Side-chain changes in an antibody Fv against a DUF2007 domain-containing protein

A loop tryptophan, flanked by acidic strand residues, marks this site on a DUF2007 domain-containing protein from Planctomycetia. Nothing here is measured: structures and effects on binding are all computed.

Target: MRVDICSREDMETQALLLQALAEIGAIPDQGAILDLPLGQGLHRFIAPDGMLTVFADAWGVDLEGPDDLVQRVQMAMAKA

Starting Fv: VH: EVTLKESGPALVKPTQTLTLTCTFSGFSLSTDSLRFGWIRQPPGKALEWLANIMDDDEKGYNPSLKNRLTISKDTSKNQVVLTMTNMDPVDTATYYCARKHPGKGEVWGQGTMVTVSS VL: DIQMTQSPSSLSASVGDRVTITCLASEDIDIILAWYQQKPGKAPKLLIYAASRLDSGVPSRFSGSGSGTDYTLTISSLQPEDFATYYCQQGMDLPLTFGGGTKVEIK

Structure prediction before any mutation:
């Protein structure tokens, strides 16, 4: 499952995304330190039950991963 | 299901302005990504990106063509419009519009052939 | 601008052959690379995104690999419907750029 999150310049929504990832137990791969706005490229997050990928590319910020994980992130973002 | 259809003139004279319209249907403005691009392909040659327009109306243009291109979106008409000024025979190509949606895939129109000649 | 160098420009192959196509990016694109298939008179169709991830409905004989600047599309057992032109595209940064294409023809 891959979903559109926000623009590259939307720091508020990117912060909500990072908070939601942390809330579900997804941590940056290899202990990466992430700044806002997210740097250009691919950002991997490891959760107990799978991997999530955040794309910060020419089209914006997208989230991809297993359907259940993506849906949990979306729910956590909506609660905030 | 999402569909895209390019429309515009098949023949344009040098120096004229080309206006292409991409009409789209089968999606909701409240839930769907509105990311569109224009791509062209000269006969027998590679694909070339021209412009894109984002959800928030942010725009990107091919810098080699930047001064000639304008992209706009009119969601009330379900249209994305590309304008290209000062057409030249080297601009003869098939022009495609495409919609990018992370969750619903990538959709291309069938393309429209534009010939530029005297 | 990020330039994409695709090779070969054409190849001839038989049904059942393994086909390999390469793209080189002029700078690191961090696997933000797509592969498209285009048949004559048709629009391009997305096959692979993020270098190795198959788009929905794409047959498993298609695979992608690579990282950094070097990327490969592989067709493990060529089928009659796979005779087409293939393009890579980097999506890392504007301007979006395509490779020159690879025409795959029946031998």
């Amino acid at each position: 499952m891959r979903v559109d999150i926000c623009s590259r310049e939307d720091m508020e929504t990117q912060a909500l995304l990072l908070q939601a990832l942390a809330e579900i137990g997804a941590i940056p791969d290899q202990g990466a330190i992430l700044d806002l706005p997210l740097g250009q490229g691919l950002h991997r997050f490891i959760a107990p039950d799978g991997m999530l990928t955040v794309f910060a590319d020419a089209w914006g910020v997208d989230l991809e991963g297993p359907d259940d994980l993506v849906q949990r992130v979306q729910m956590a973002m909506a609660k905030a | 299901e999402v569909t895209l259809k390019e429309s515009g003139p098949a023949l344009v004279k040098p120096t004229q302005t080309l206006t292409l319209t991409c009409t789209f249907s089968g999606f909701s403005l409240s839930t769907d990504s509105l990311r569109f691009g224009w791509i062209r392909q000269p006969p027998g040659k590679a694909l070339e990106w021209l412009a894109n327009i984002m959800d928030d109306d942010e725009k990107g243009y091919n810098p080699s063509l930047k001064n000639r291109l304008t992209i706009s979106k009119d969601t009330s008409k379900n249209q994305v419009v590309l304008t290209m000024t000062n057409m030249d025979p080297v601009d003869t190509a098939t022009y495609y519009c495409a919609r990018k949606h992370p969750g619903k895939g990538e959709v291309w129109g069938q393309g429209t052939m534009v010939t530029v000649s005297s | 601008d990020i330039q994409m160098t695709q090779s070969p420009s054409s190849l001839s192959a038989s049904v059942g052959d393994r086909v390999t196509i390469t793209c080189l990016a002029s700078e690191d694109i961090d696997i933000i690379l797509a592969w498209y298939q285009q048949k004559p008179g048709k629009a391009p169709k997305l096959l692979i995104y993020a270098a190795s991830r198959l788009d929905s409905g794409v047959p498993s004989r298609f695979s992608g690999s690579g990282s950094g600047t070097d990327y490969t599309l592989t067709i493990s057992s060529l089928q009659p419907e796979d005779f087409a032109t293939y393009y890579c595209q980097q999506g890392m940064d504007l301007p979006l750029t395509f490779g020159g294409g690879t025409k795959v023809e029946i031998k």

HC and LC denote the binder's heavy and light chains, each numbered sequentially; residues without these labels belong to the target. Initially, both chains surround W59, and HC R35 forms salt bridges with D4 and D62. Each mutant is made from and compared with the baseline, the best design so far.

(1) The change is E to R at HC position 58, where the glutamate lies near the similarly charged E9. Predicted binding is essentially unchanged, and the starting design remains the baseline. The arginine rests against S7; the repulsion it removes probably costs little.

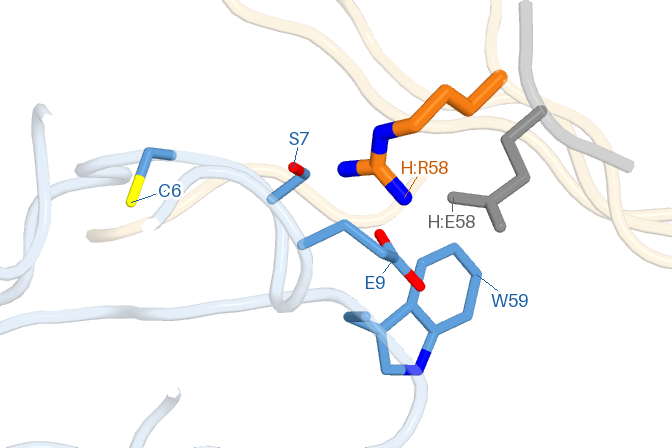
E to R at HC position 58, with the old side chain gray, the new one orange, and target C6, S7, E9 and W59 blue. These views use one predicted model apiece and draw its polar contacts as dashes; only those that persist from model to model count as bonds in the text.

(2) I to L at LC position 32 alters a side chain touching G41 and D57. The mutant underperforms in silico and is dropped. It cannot be placed reliably on the target, so contacts offer no explanation.

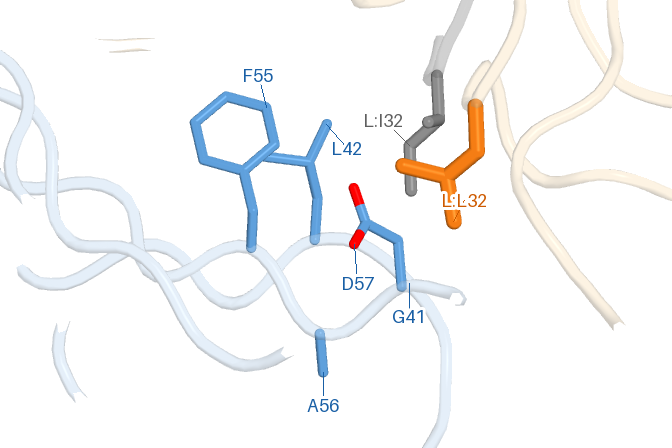
I to L at LC position 32, with target G41, L42 and D57.

(3) M to L at HC position 54 replaces a methionine lying against W59. The change is predicted to be tolerated, without displacing the baseline. Leucine also meets the ring, apparently supplying equivalent nonpolar surface.

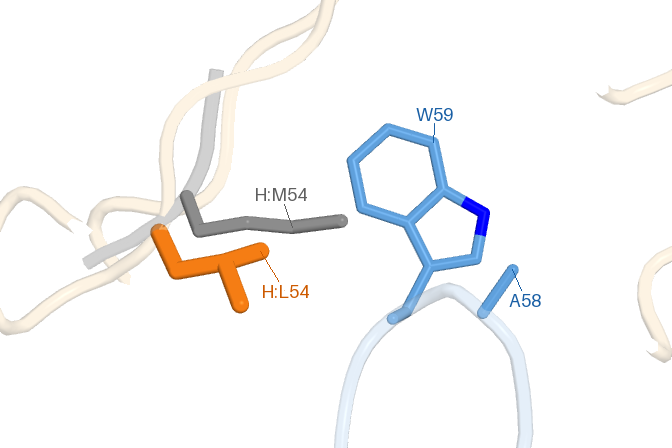
M to L at HC position 54, with target A58 and W59.

(4) K to M at HC position 100 removes the charge from another neighbor of W59. There is no clear predicted gain or loss, and lysine stays. Methionine keeps the contact, plausibly imitating lysine's hydrocarbon stem, while HC P102 loses touch with R2.

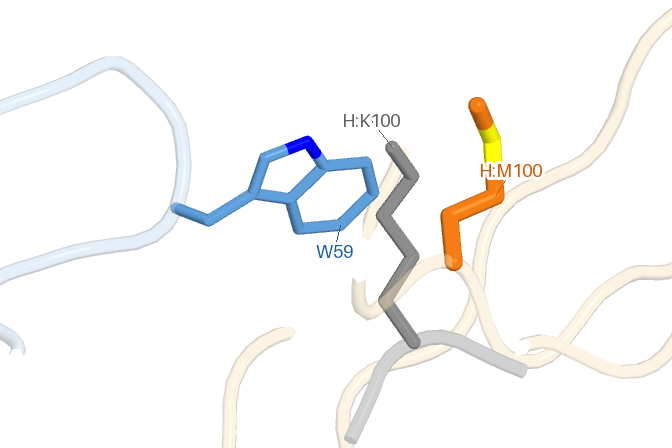
K to M at HC position 100, with target W59.

(5) This mutant combines I to L at LC position 32 with R to K at LC position 53. The isoleucine touches G41 and D57, and the arginine forms a salt bridge with E64. Predicted binding is reduced, and neither change is kept. No dependable model of the complex emerges, and since the leucine alone also underperforms, the lysine's effect is unknown.

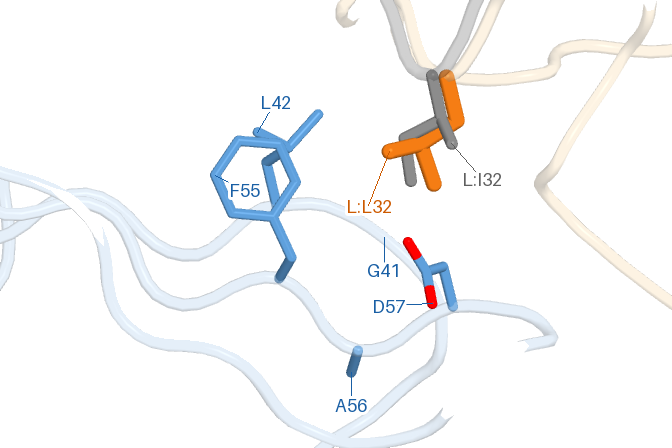
I to L at LC position 32, with target G41, F55 and D57.

(6) K to V at HC position 100 puts a short, branched residue where lysine meets W59. Predicted binding stays about level, so the baseline stands. Valine still reaches the ring, suggesting that nonpolar contact suffices in this background.

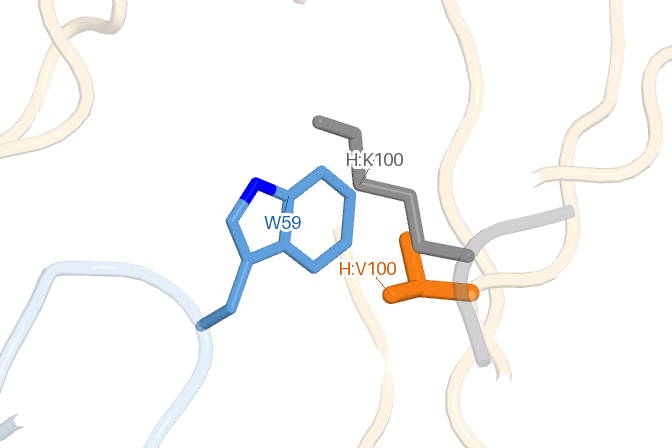
K to V at HC position 100, with target W59.

(7) D to R at HC position 55 reverses a negative charge close to D4. The result is a predicted gain, and this mutant becomes the baseline. Arginine lies against D4 and C6 and forms a salt bridge with D4, so attraction replacing repulsion is the likely cause. Elsewhere, HC E58 gains a hydrogen bond to S7, while those from LC Y49 to E64 and the LC M92 backbone to Q40 disappear.

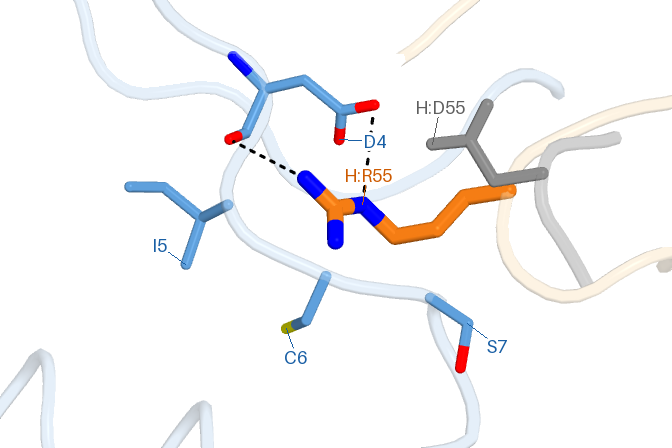
D to R at HC position 55, with target D4, I5 and C6.

(8) E to L at HC position 106 replaces a glutamate with no steady target contact. The mutant outperforms the baseline in silico and succeeds it. Leucine joins the residues around W59, and HC K100 gains salt bridges with D57 and D62. Besides covering the ring, the change may free that lysine from a competing acid. Meanwhile, HC E58 leaves S7 for the vicinity of E9, and LC M92 loses contact with G41.

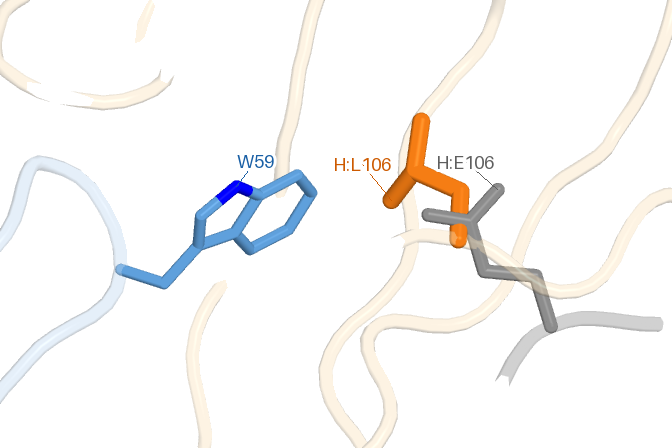
E to L at HC position 106, with target W59.

(9) S to N at HC position 33 accompanies R to F at HC position 55. The serine hydrogen-bonds to D4; the arginine pairs with D4 and hydrogen-bonds to the I5 backbone. A large predicted loss follows, and both changes are discarded. Asparagine only grazes D4, phenylalanine rests on C6, and the links from HC K100 to D57 and LC R53 to T53 break. Losing polar partners for D4 probably matters most, though the changes are not separated.

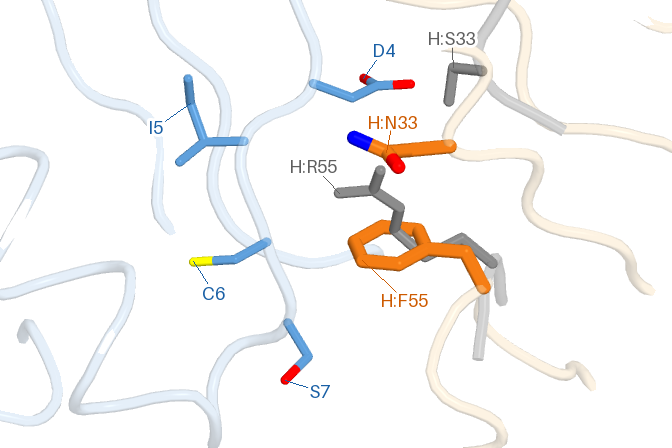
R to F at HC position 55 and S to N at HC position 33, with target D4, I5 and C6.

(10) M to F at HC position 54 introduces an aromatic ring where methionine touches W59. The change is expected neither to help nor to hurt appreciably, and is not retained. Phenylalanine keeps the contact, while LC R53 loses its hydrogen bond to T53. As with leucine, generic nonpolar surface seems sufficient.

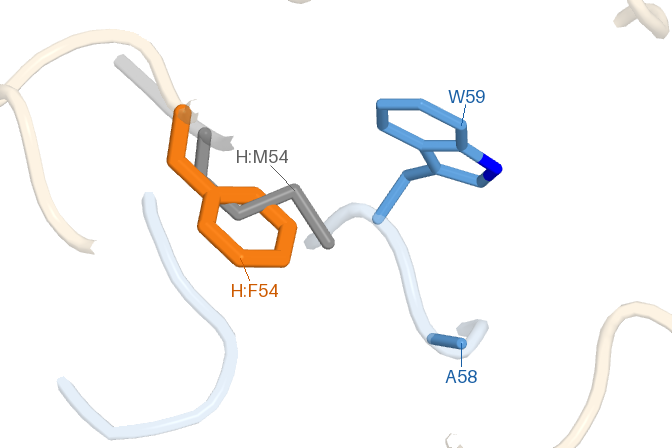
M to F at HC position 54, with target A58 and W59.

(11) F to K at HC position 36 replaces a residue that only brushes W59. This is predicted to be severely damaging, and phenylalanine stays. The model yields no reliable bound arrangement. The phenylalanine may support the heavy-chain core, where a charge would fit poorly.

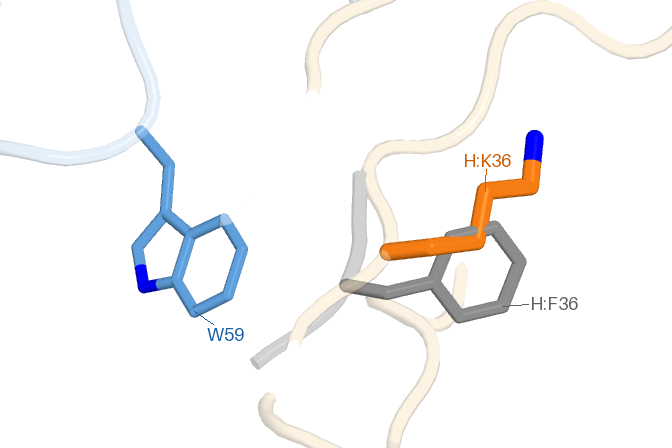
F to K at HC position 36, with target W59.

(12) R to Y at HC position 55 exchanges the partner of D4 and the I5 backbone. Predicted binding is sharply reduced, so the baseline holds. Tyrosine touches only C6, and the bond from LC R53 to T53 is lost. A neutral ring apparently cannot replace the charge pair, which could also explain mutant 9.

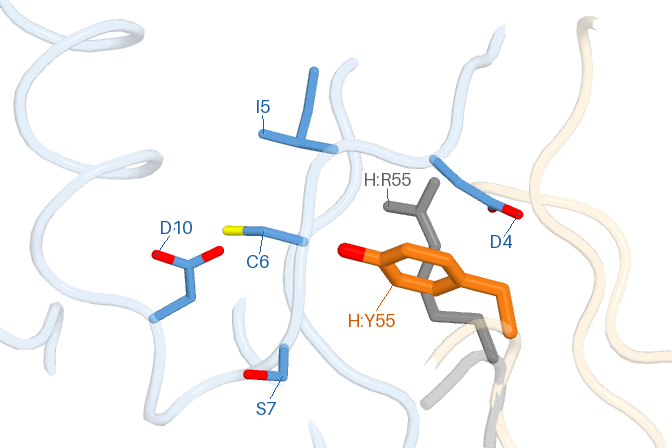
R to Y at HC position 55, with target D4, I5 and C6.

(13) N to I at HC position 52 makes a polar neighbor of W59 hydrophobic. The mutant roughly matches the baseline in silico and is set aside. Isoleucine also contacts W59, suggesting that polarity matters little here.

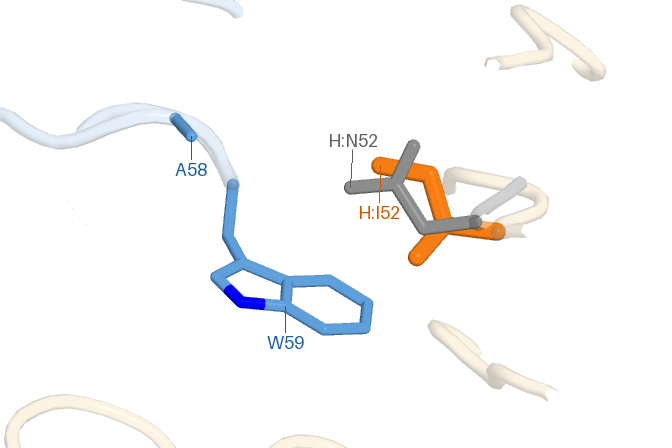
N to I at HC position 52, with target A58 and W59.

(14) I to L at LC position 32 is paired with M to Y at LC position 92. The isoleucine touches G41; the methionine touches Q40 and shares a backbone hydrogen bond with A58. Predicted binding is improved, and both changes enter the baseline. Leucine spans Q40, G41 and D57, while tyrosine lies against Q40, its backbone bonding there instead of to A58. The HC G103 backbone gains a hydrogen bond to R2, while HC P102 releases D4 and LC R53 releases T53. Since leucine underperforms in mutants 2 and 5, its fit may depend on the tyrosine or the intervening HC changes; neither LC change can be credited alone.

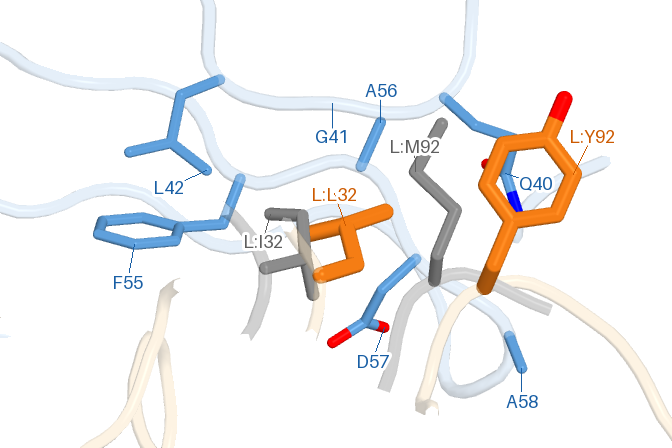
I to L at LC position 32 and M to Y at LC position 92, with target Q40, G41, D57 and A58.

(15) K to Q at HC position 104 neutralizes a lysine lying against R2, which is also positive. The change is expected to hurt binding and is rejected. Glutamine still touches R2, but HC K100 loses its salt bridge with D62, HC G103 its hydrogen bond to R2, and LC L32 its contact with Q40. These losses may outweigh both the relieved repulsion and new contacts of HC R55 with I5 and LC D30 with G41.

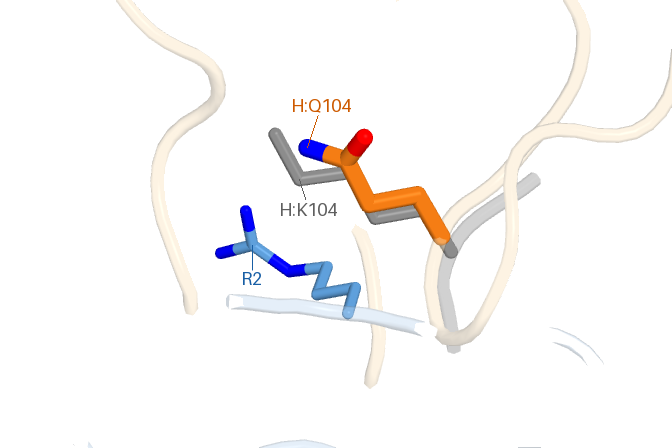
K to Q at HC position 104, with target R2.

(16) F to L at HC position 36 comes with Y to Q at LC position 49. The phenylalanine scarcely reaches W59, while the framework tyrosine lies against R2 and hydrogen-bonds to it. The pair gives a predicted loss and is not kept. Leucine and glutamine only skim W59 and R2, respectively. HC K100 loses its salt bridges and sits near R2, HC P102 leaves D62, and HC D56 approaches the like-charged D10. Poorer charge pairing is a plausible cause, but neither change is isolated.

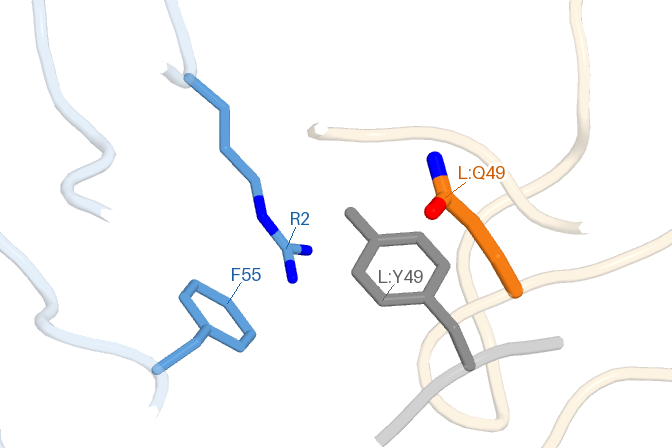
Y to Q at LC position 49, with target R2 and F55.

The best design overall is mutant 14, with a large predicted gain over the start. It carries D to R at HC position 55, E to L at HC position 106, I to L at LC position 32 and M to Y at LC position 92.

Final Fv: VH: EVTLKESGPALVKPTQTLTLTCTFSGFSLSTDSLRFGWIRQPPGKALEWLANIMRDDEKGYNPSLKNRLTISKDTSKNQVVLTMTNMDPVDTATYYCARKHPGKGLVWGQGTMVTVSS VL: DIQMTQSPSSLSASVGDRVTITCLASEDIDILLAWYQQKPGKAPKLLIYAASRLDSGVPSRFSGSGSGTDYTLTISSLQPEDFATYYCQQGYDLPLTFGGGTKVEIK

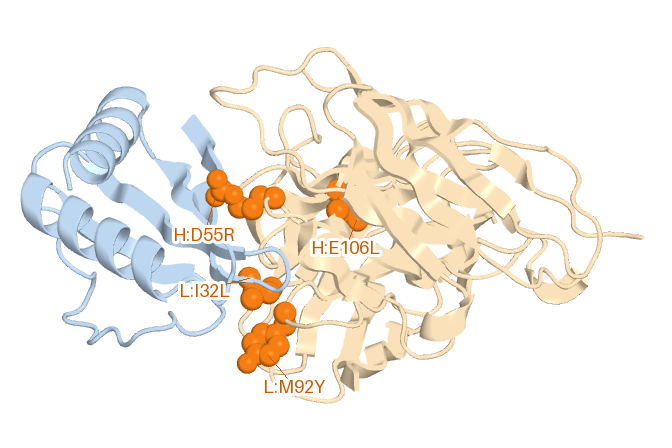
The final complex, with the target pale blue, the binder pale orange and side chains that differ from the start as orange spheres.

The predictions favor a binder that surrounds W59 with nonpolar surface and meets the nearby acids with positive charge. Leucine is preferred to glutamate at HC position 106, while HC positions 52 and 54 accept the hydrophobic alternatives tried. HC R35, HC R55 and HC K100 pair with the acidic patch of D4, D57 and D62, although the lysine is replaceable before its salt bridges form. Along the Q40 and G41 loop, LC L32 and LC Y92 are favored as a pair, and beside R2 the preferred design retains HC K104 and LC Y49.

The predictions disfavor acidic or aromatic residues at HC position 55, lysine at HC position 36, and leucine at LC position 32 in the starting background. Removing a like-charge pairing is not enough in itself: it brings a predicted gain only where a salt bridge takes its place.